Client: The site centres on a phenylalanine at the end of a target strand, next to a histidine from a helix. The protein is a 4-hydroxybenzoyl-CoA thioesterase of the thioesterase superfamily, from Alphaproteobacteria.

The target sequence is: MPRHLHPIRVYYEDTDAGGIVYHSCYLNFAERARTEMVRDLGISQQSLLQEGTAFAVRRAVVDFLRPARLDDLLTVETELCSVGGASLDLAQTIRRNDDGTELVRIEVRLGYITLSGRPTRLPAAMRDLFGTWISERQ

The starting minibinder is: GSSPAYEIQVQLVKSPNLGTMVAVKAEDPDGIRIILIFDVAPDPSPEVLDEIFEEVRRELKKRGATEEDLAEFDRQAEELKRR

Computed backbone of the complex, before any changes:
């Protein structure tokens, strides 16, 4: 099954005084990757906002395994595990490119919500698009 | 049991615009190792919280939480339920 790949270069703004990436930055990298995956499927999040809906994180489990450092080139790998009526389950891995080391592992459930925060059903066309990207998990 | 592997923080975080979240952070001497975040209703029932805490407990055990770590988590989880 296809995995979406998103490149990240670690810049000074991402690091503490010792050159180690802040934990919160990994969450930002993961969000950017999900945004680009959604864009590649032809879904405009700006259009969704104008229509009064958005994706929001409902659940995340994040394991910080090894640190990234200034000027590292990373890849965020994103797999879509399942599509519910109003939710998506994703698995994301952040790897260092030069040696393939897994740095951060993320399990994410996104909810499809109105801007007031209430769950709303994924449109059928959108569910169909996500269905073409789904991977099997065992 | 054994000495704690983690320093654990259990928090209920409320935002007027984005809703309420249960956040659990586990930190070893090298920094934060695990973050778990769950979106919940603004006034979650004890039953909803128990389901979340059961999942958190399982995830902590997978990652080497000691009996002392789990006891501390349980203590903080019970305090959160009493609010």
């Amino acid at each position: 099954m296809p995995r979406h790949l998103h490149p990240i270069r670690v810049y000074y703004e991402d690091t503490d005084a010792g050159g180690i990436v802040y934990h919160s930055c990994y969450l930002n990298f993961a969000e950017r990757a999900r945004t680009e995956m959604v864009r590649d499927l032809g879904i405009s999040q700006q259009s969704l906002l104008q229509e009064g809906t958005a994706f929001a994180v409902r659940r995340a489990v994040v394991d910080f395994l090894r640190p990234a450092r200034l000027d590292d080139l990373l890849t965020v790998e994103t797999e879509l595990c399942s599509v519910g009526g109003a939710s998506l389950d994703l698995a994301q891995t952040i790897r260092r490119n030069d040696d393939g080391t897994e740095l951060v592992r993320i399990e994410v459930r996104l909810g499809y919500i109105t801007l007031s925060g209430r769950p709303t059903r994924l449109p059928a066309a959108m569910r169909d698009l996500f269905g073409t990207w789904i991977s099997e998990r065992q | 049991g054994s000495s704690p592997a983690y320093e654990i923080q259990v928090q209920l975080v409320k935002s007027p615009n984005l809703g309420t979240m249960v956040a659990v952070k586990a930190e070893d001497p090298d920094g934060i190792r695990i973050i778990l975040i769950f979106d919940v209703a603004p006034d979650p029932s004890p039953e909803v919280l128990d389901e979340i805490f059961e999942e958190v407990r399982r995830e902590l055990k997978k990652r080497g939480a000691t009996e002392e770590d789990l006891a501390e988590f349980d203590r903080q989880a019970e305090e959160l339920k009493r609010r």

How do they meet?

Consultant: The binder's third strand pairs with the target strand from R58 to F64, and its first helix lies alongside. All structures and outcomes here are computed, so real binding may differ.

Client: What does the mutation E67→D do, in the binder's second helix?

Consultant: It is predicted to be helpful and enters the working design. Neither residue touches the target consistently, so contacts don't explain the gain.

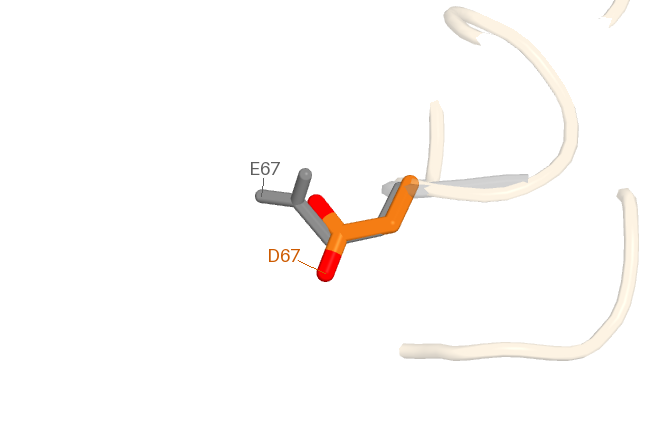
Binder E67→D, with no target residue near enough to draw; close-ups show old side chains gray, new ones orange and target residues blue. Dashes in these pictures mark polar contacts in a single prediction; some don't hold up in repeat predictions, and the text doesn't count them.

Client: And I32→K, on the pairing strand?

Consultant: This variant is a poorer predicted binder. Isoleucine rests against the target's H23 and F64, whereas lysine moves to target L65 and binder R33 takes its place. That ring-lined patch probably prefers a nonpolar partner.

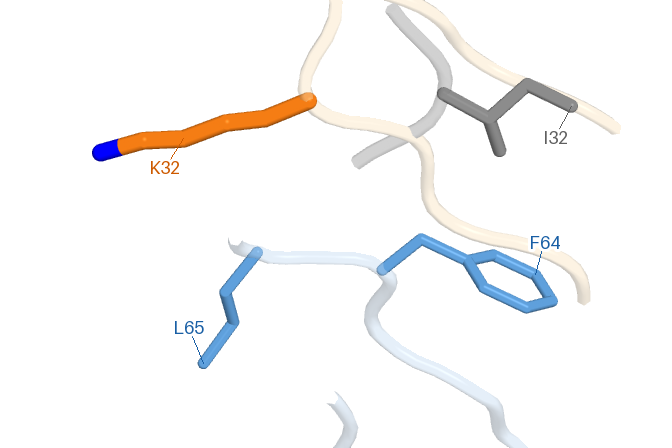
I32→K near target F64 and L65, with the old binder overlaid on the new pose.

Client: What about R63→E, in the first helix?

Consultant: It is predicted to be very harmful. The arginine forms a salt bridge with the target's D63, and with glutamate the binder has no reliable placement. Repulsion between the acids is a likely cause.

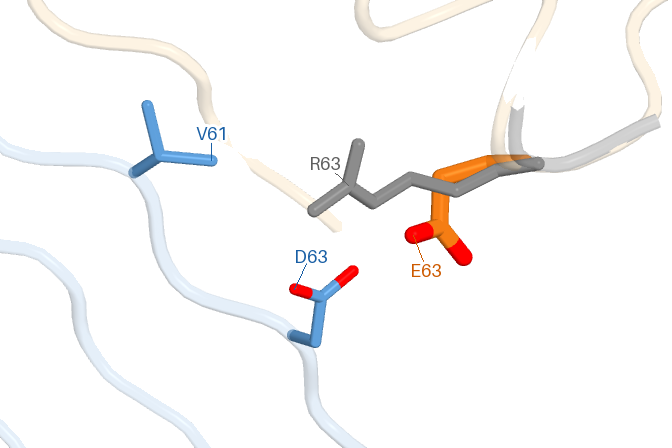
R63→E near target V61 and D63, with the variant overlaid on the earlier pose.

Client: Suppose I32→F comes with I37→T?

Consultant: The predicted effect is strongly negative. Binder F32 leaves the target's H23 and F64 for L65, as lysine did, while T37 keeps the backbone hydrogen bond to target A60. Either mutation could be responsible.

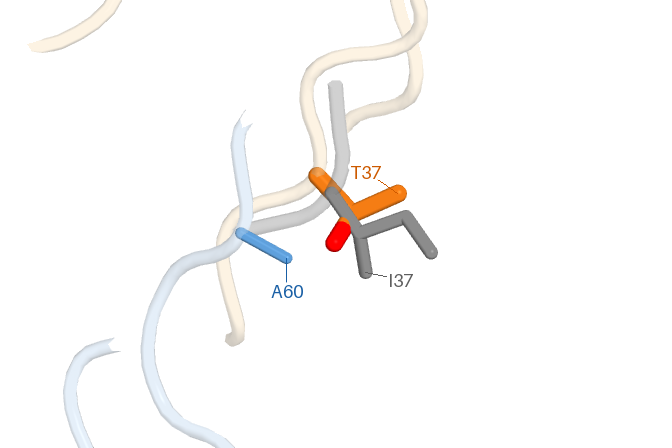
I37→T beside target A60.

Client: How does R33→I fare?

Consultant: It is predicted to weaken binding greatly. The backbone bond to target F64 survives, but the new isoleucine takes over the target's H23 and F64 from binder I32. Binder R63 also loosens against target D63.

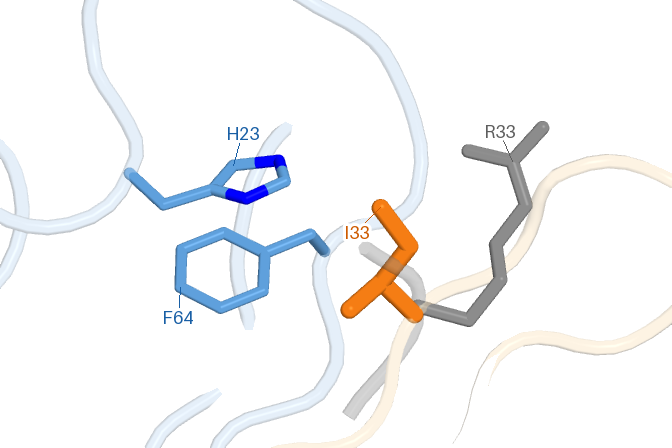
R33→I with target H23 and F64.

Client: And F38→N, further along the strand?

Consultant: That gives a much poorer predicted binder. The phenylalanine lies against the target's R59, while asparagine only grazes R58 and R59, and binder R63 again loosens against target D63. A broad ring probably suits arginine's long, flat-tipped side chain.

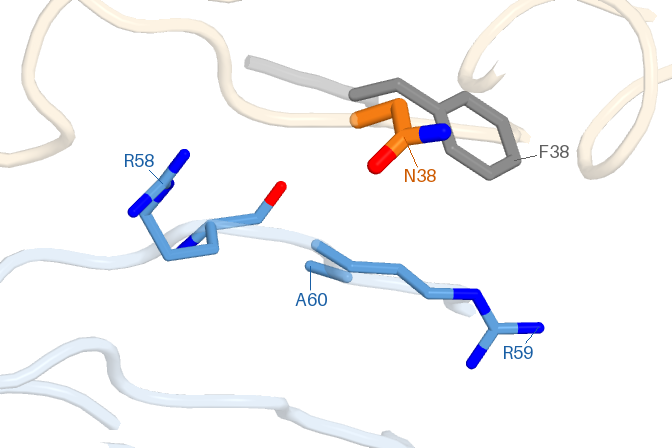
F38→N with target R58, R59 and A60.

Client: What happens with I35→V?

Consultant: The predicted effect is positive, so it joins the working design. Valine keeps the backbone bond to target V62 and the contact with F64. Binder R63 gains a salt bridge to target E107, which may account for the improvement.

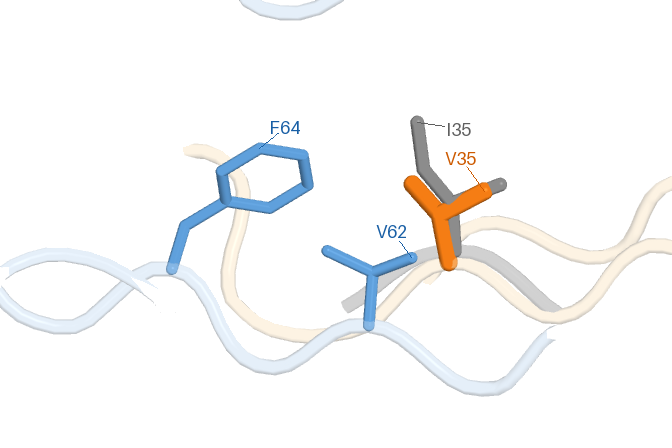
I35→V with target V62 and F64.

Client: What about L18→F, in a binder loop?

Consultant: It is predicted to be very harmful. Leucine has no lasting contact, while phenylalanine reaches the target's A56 and I113. But binder I32 loses target H23 and F64, and R33 loses a hydrogen bond to F64's backbone, so the new contact seems to disturb the main site.

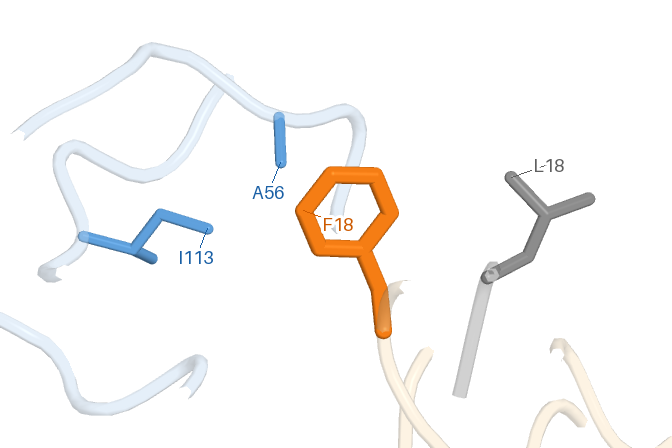
L18→F with target A56 and I113, the old binder overlaid on the new pose.

Client: And E59→D, in the first helix?

Consultant: Binding is predicted to weaken sharply. Binder E59 forms a salt bridge with target R59 in the working design. The shorter aspartate loses it, yet stays near the like charge of target E107. Binder I32 also slips from target H23 and F64 to L65.

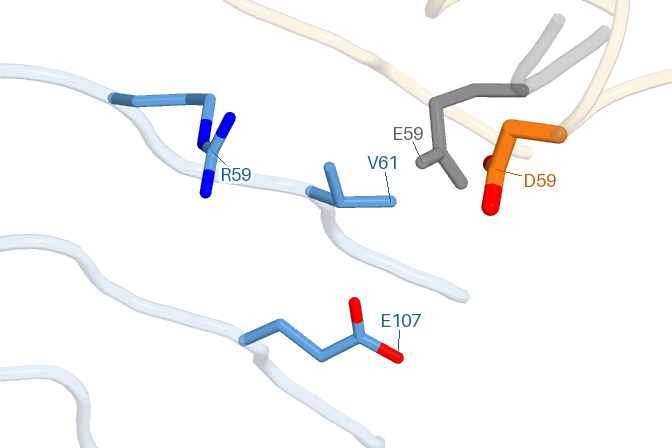
E59→D with target R59, V61 and E107.

Client: How about F38→D?

Consultant: The predicted effect is strongly negative, and the complex has no dependable arrangement. An acid might seem to suit the target's R59, but apparently cannot replace the ring lying against it.

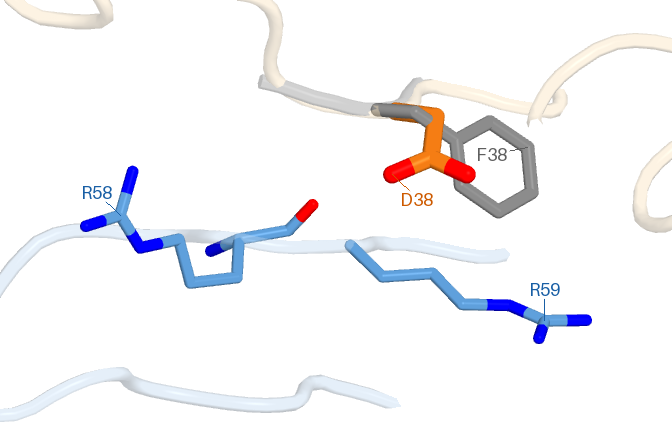
F38→D with target R58 and R59.

Client: What do S15→D, N17→K and V35→L do together?

Consultant: They make a better predicted binder, and all enter the working design. The loop positions have no stable target contact before or after, and leucine keeps valine's contacts with target V62 and F64. Binder D39 even loses a salt bridge to target R58. Contacts don't explain the gain, and no single mutation can be credited.

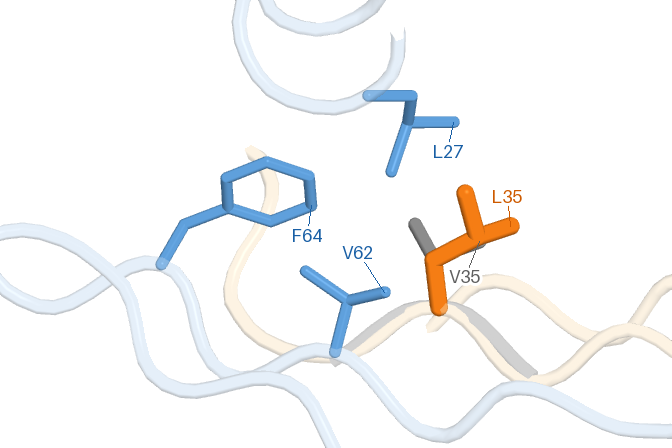
V35→L with target L27, V62 and F64.

Client: And R33→L?

Consultant: It is predicted to be harmful. Leucine keeps the strand pairing but lacks arginine's additional hydrogen bond to the backbone of target F64. Like isoleucine here, it displaces binder I32 from the target's H23 and F64. Binder D39 regains its bridge to target R58, evidently without compensating.

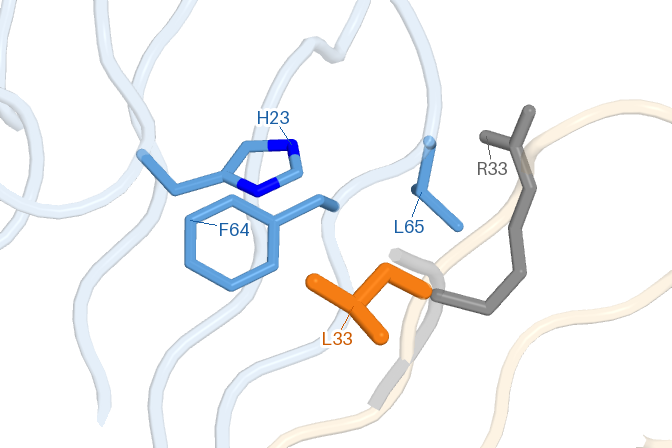
R33→L with target H23, F64 and L65.

Client: What does R63→N do?

Consultant: It is predicted to weaken binding severely. Arginine bridges the target's D63 and E107, while the short, neutral asparagine only brushes D63. Losing the positive reach seems costly even without adding repulsion.

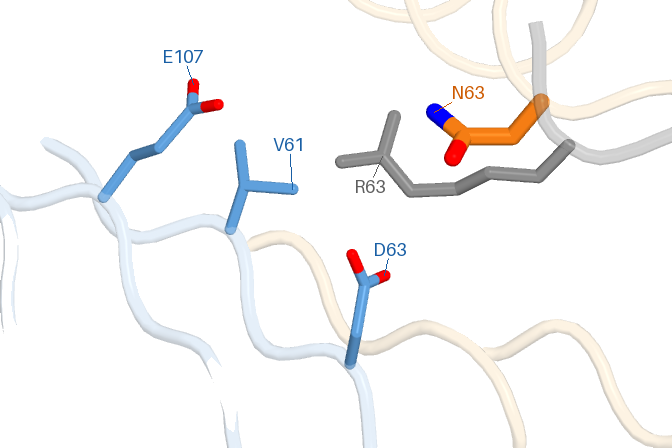
R63→N with target V61, D63 and E107.

Client: How do I32→L and D39→N fare together?

Consultant: The pair is predicted to strengthen binding and joins the working design. Binder L32 still sits against target H23 and F64, and N39 keeps the backbone bond and side-chain contact with target R58. Binder R33 gains a hydrogen bond to the backbone of target L65. That may help, though neither mutation is isolated.

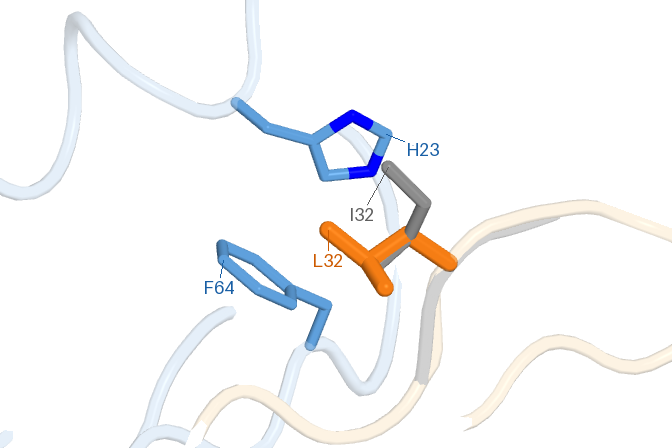
I32→L with target H23 and F64.

Client: What about L35→M with E55→D?

Consultant: They are predicted to be harmless but no real help, so the working design stays. Leucine's only steady contact is now its backbone bond to target V62, and methionine adds packing with target L27, V62 and F64. Binder D55 keeps the salt bridge to target R59 but loses glutamate's snug fit, and R33 loses its bond to target L65. Gains and losses may cancel.

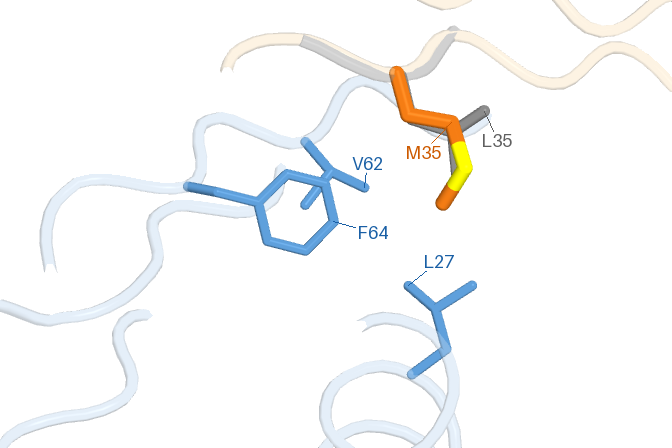
L35→M with target L27, V62 and F64.

Client: And F38→L?

Consultant: It is a poorer predicted binder. Leucine makes only glancing contact with the target's R58 and R59, which suggests that being nonpolar is not enough without the ring's breadth.

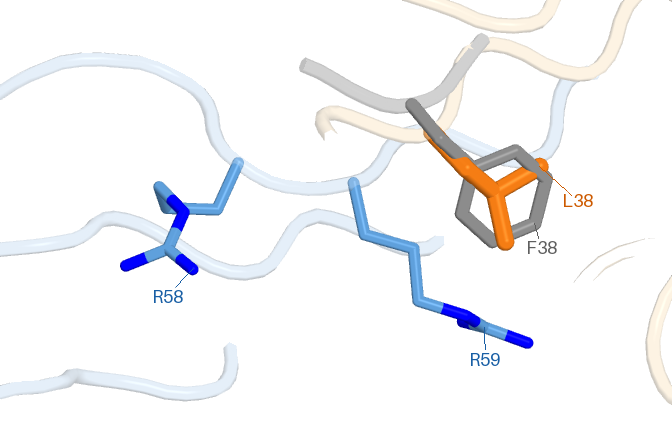
F38→L with target R58 and R59.

Client: Suppose N39→Q comes with R63→V?

Consultant: That is predicted to be very harmful. Binder Q39 keeps asparagine's contacts with target R58, but V63 loses the bridges to target D63 and E107. Binder R33 turns to target D63, giving up its additional bonds to the F64 and L65 backbone. The other mutations at binder position 63 make valine the likelier cause.

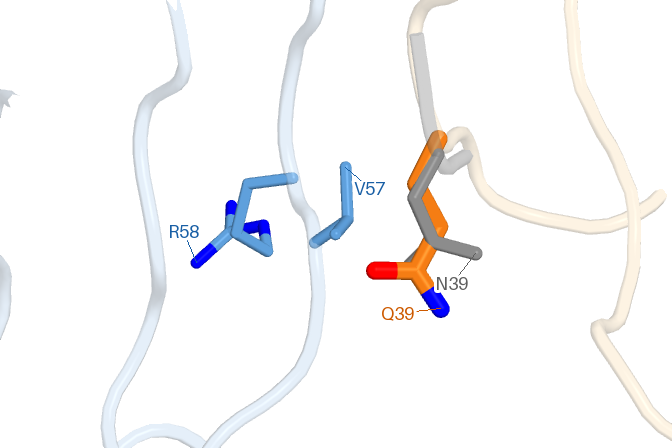
N39→Q with target V57 and R58.

Client: What about L32→I, L35→I and L36→F together?

Consultant: The predicted effect is negative. Binder I32 keeps target H23 and F64 and adds a backbone hydrogen bond to H23, I35 touches F64, and F36 meets V61 as leucine did. However, binder E59 loses its bridge to target R59. That may matter, but the mutations cannot be separated.

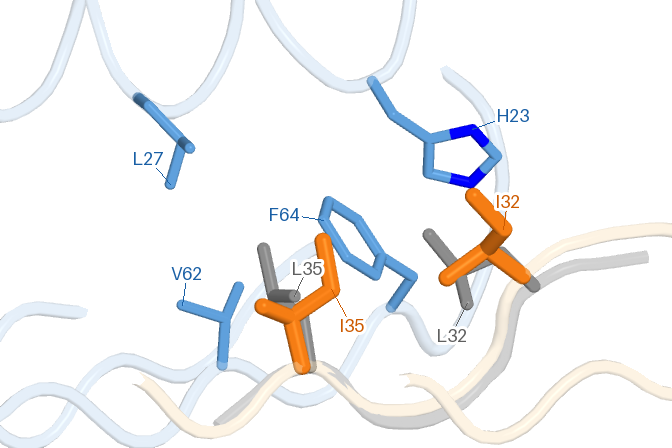
L35→I and L32→I with target H23, L27, V62 and F64.

Client: Which design is best overall?

Consultant: The one carrying S15→D, N17→K, I32→L, I35→L, D39→N and E67→D relative to the start. It is a far better predicted binder, with a confidently modelled interface.

Its sequence is: GSSPAYEIQVQLVKDPKLGTMVAVKAEDPDGLRILLIFNVAPDPSPEVLDEIFEEVRRELKKRGATDEDLAEFDRQAEELKRR

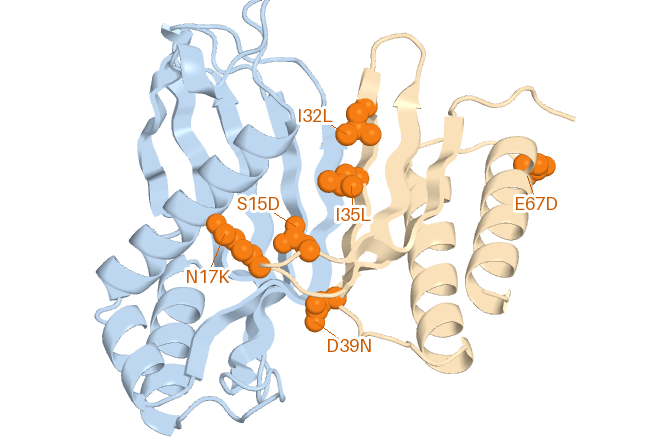
The final complex, with the target pale blue, the binder pale orange and side chains that differ from the start as orange spheres.

Client: So what does this target want?

Consultant: The predictions favor a strand whose positions 33, 35, 37 and 39 pair with the backbone of the target's F64, V62, A60 and R58. Along it they favor leucine or isoleucine at 32 against target H23 and F64, and arginine at 33 to bond with the target backbone. Binder position 35 accepts several aliphatic side chains, L36 covers target V61, and 38 needs its aromatic ring against target R59.

In the binder's helix, they favor acids at 55 and 59 for target R59, with glutamate's full length at 59, and arginine at 63 for target D63 and E107. They argue against replacing F38 or R63, shortening E59, or making changes that push binder residue 32 off its patch, such as lysine there, a nonpolar residue at 33 or phenylalanine at 18.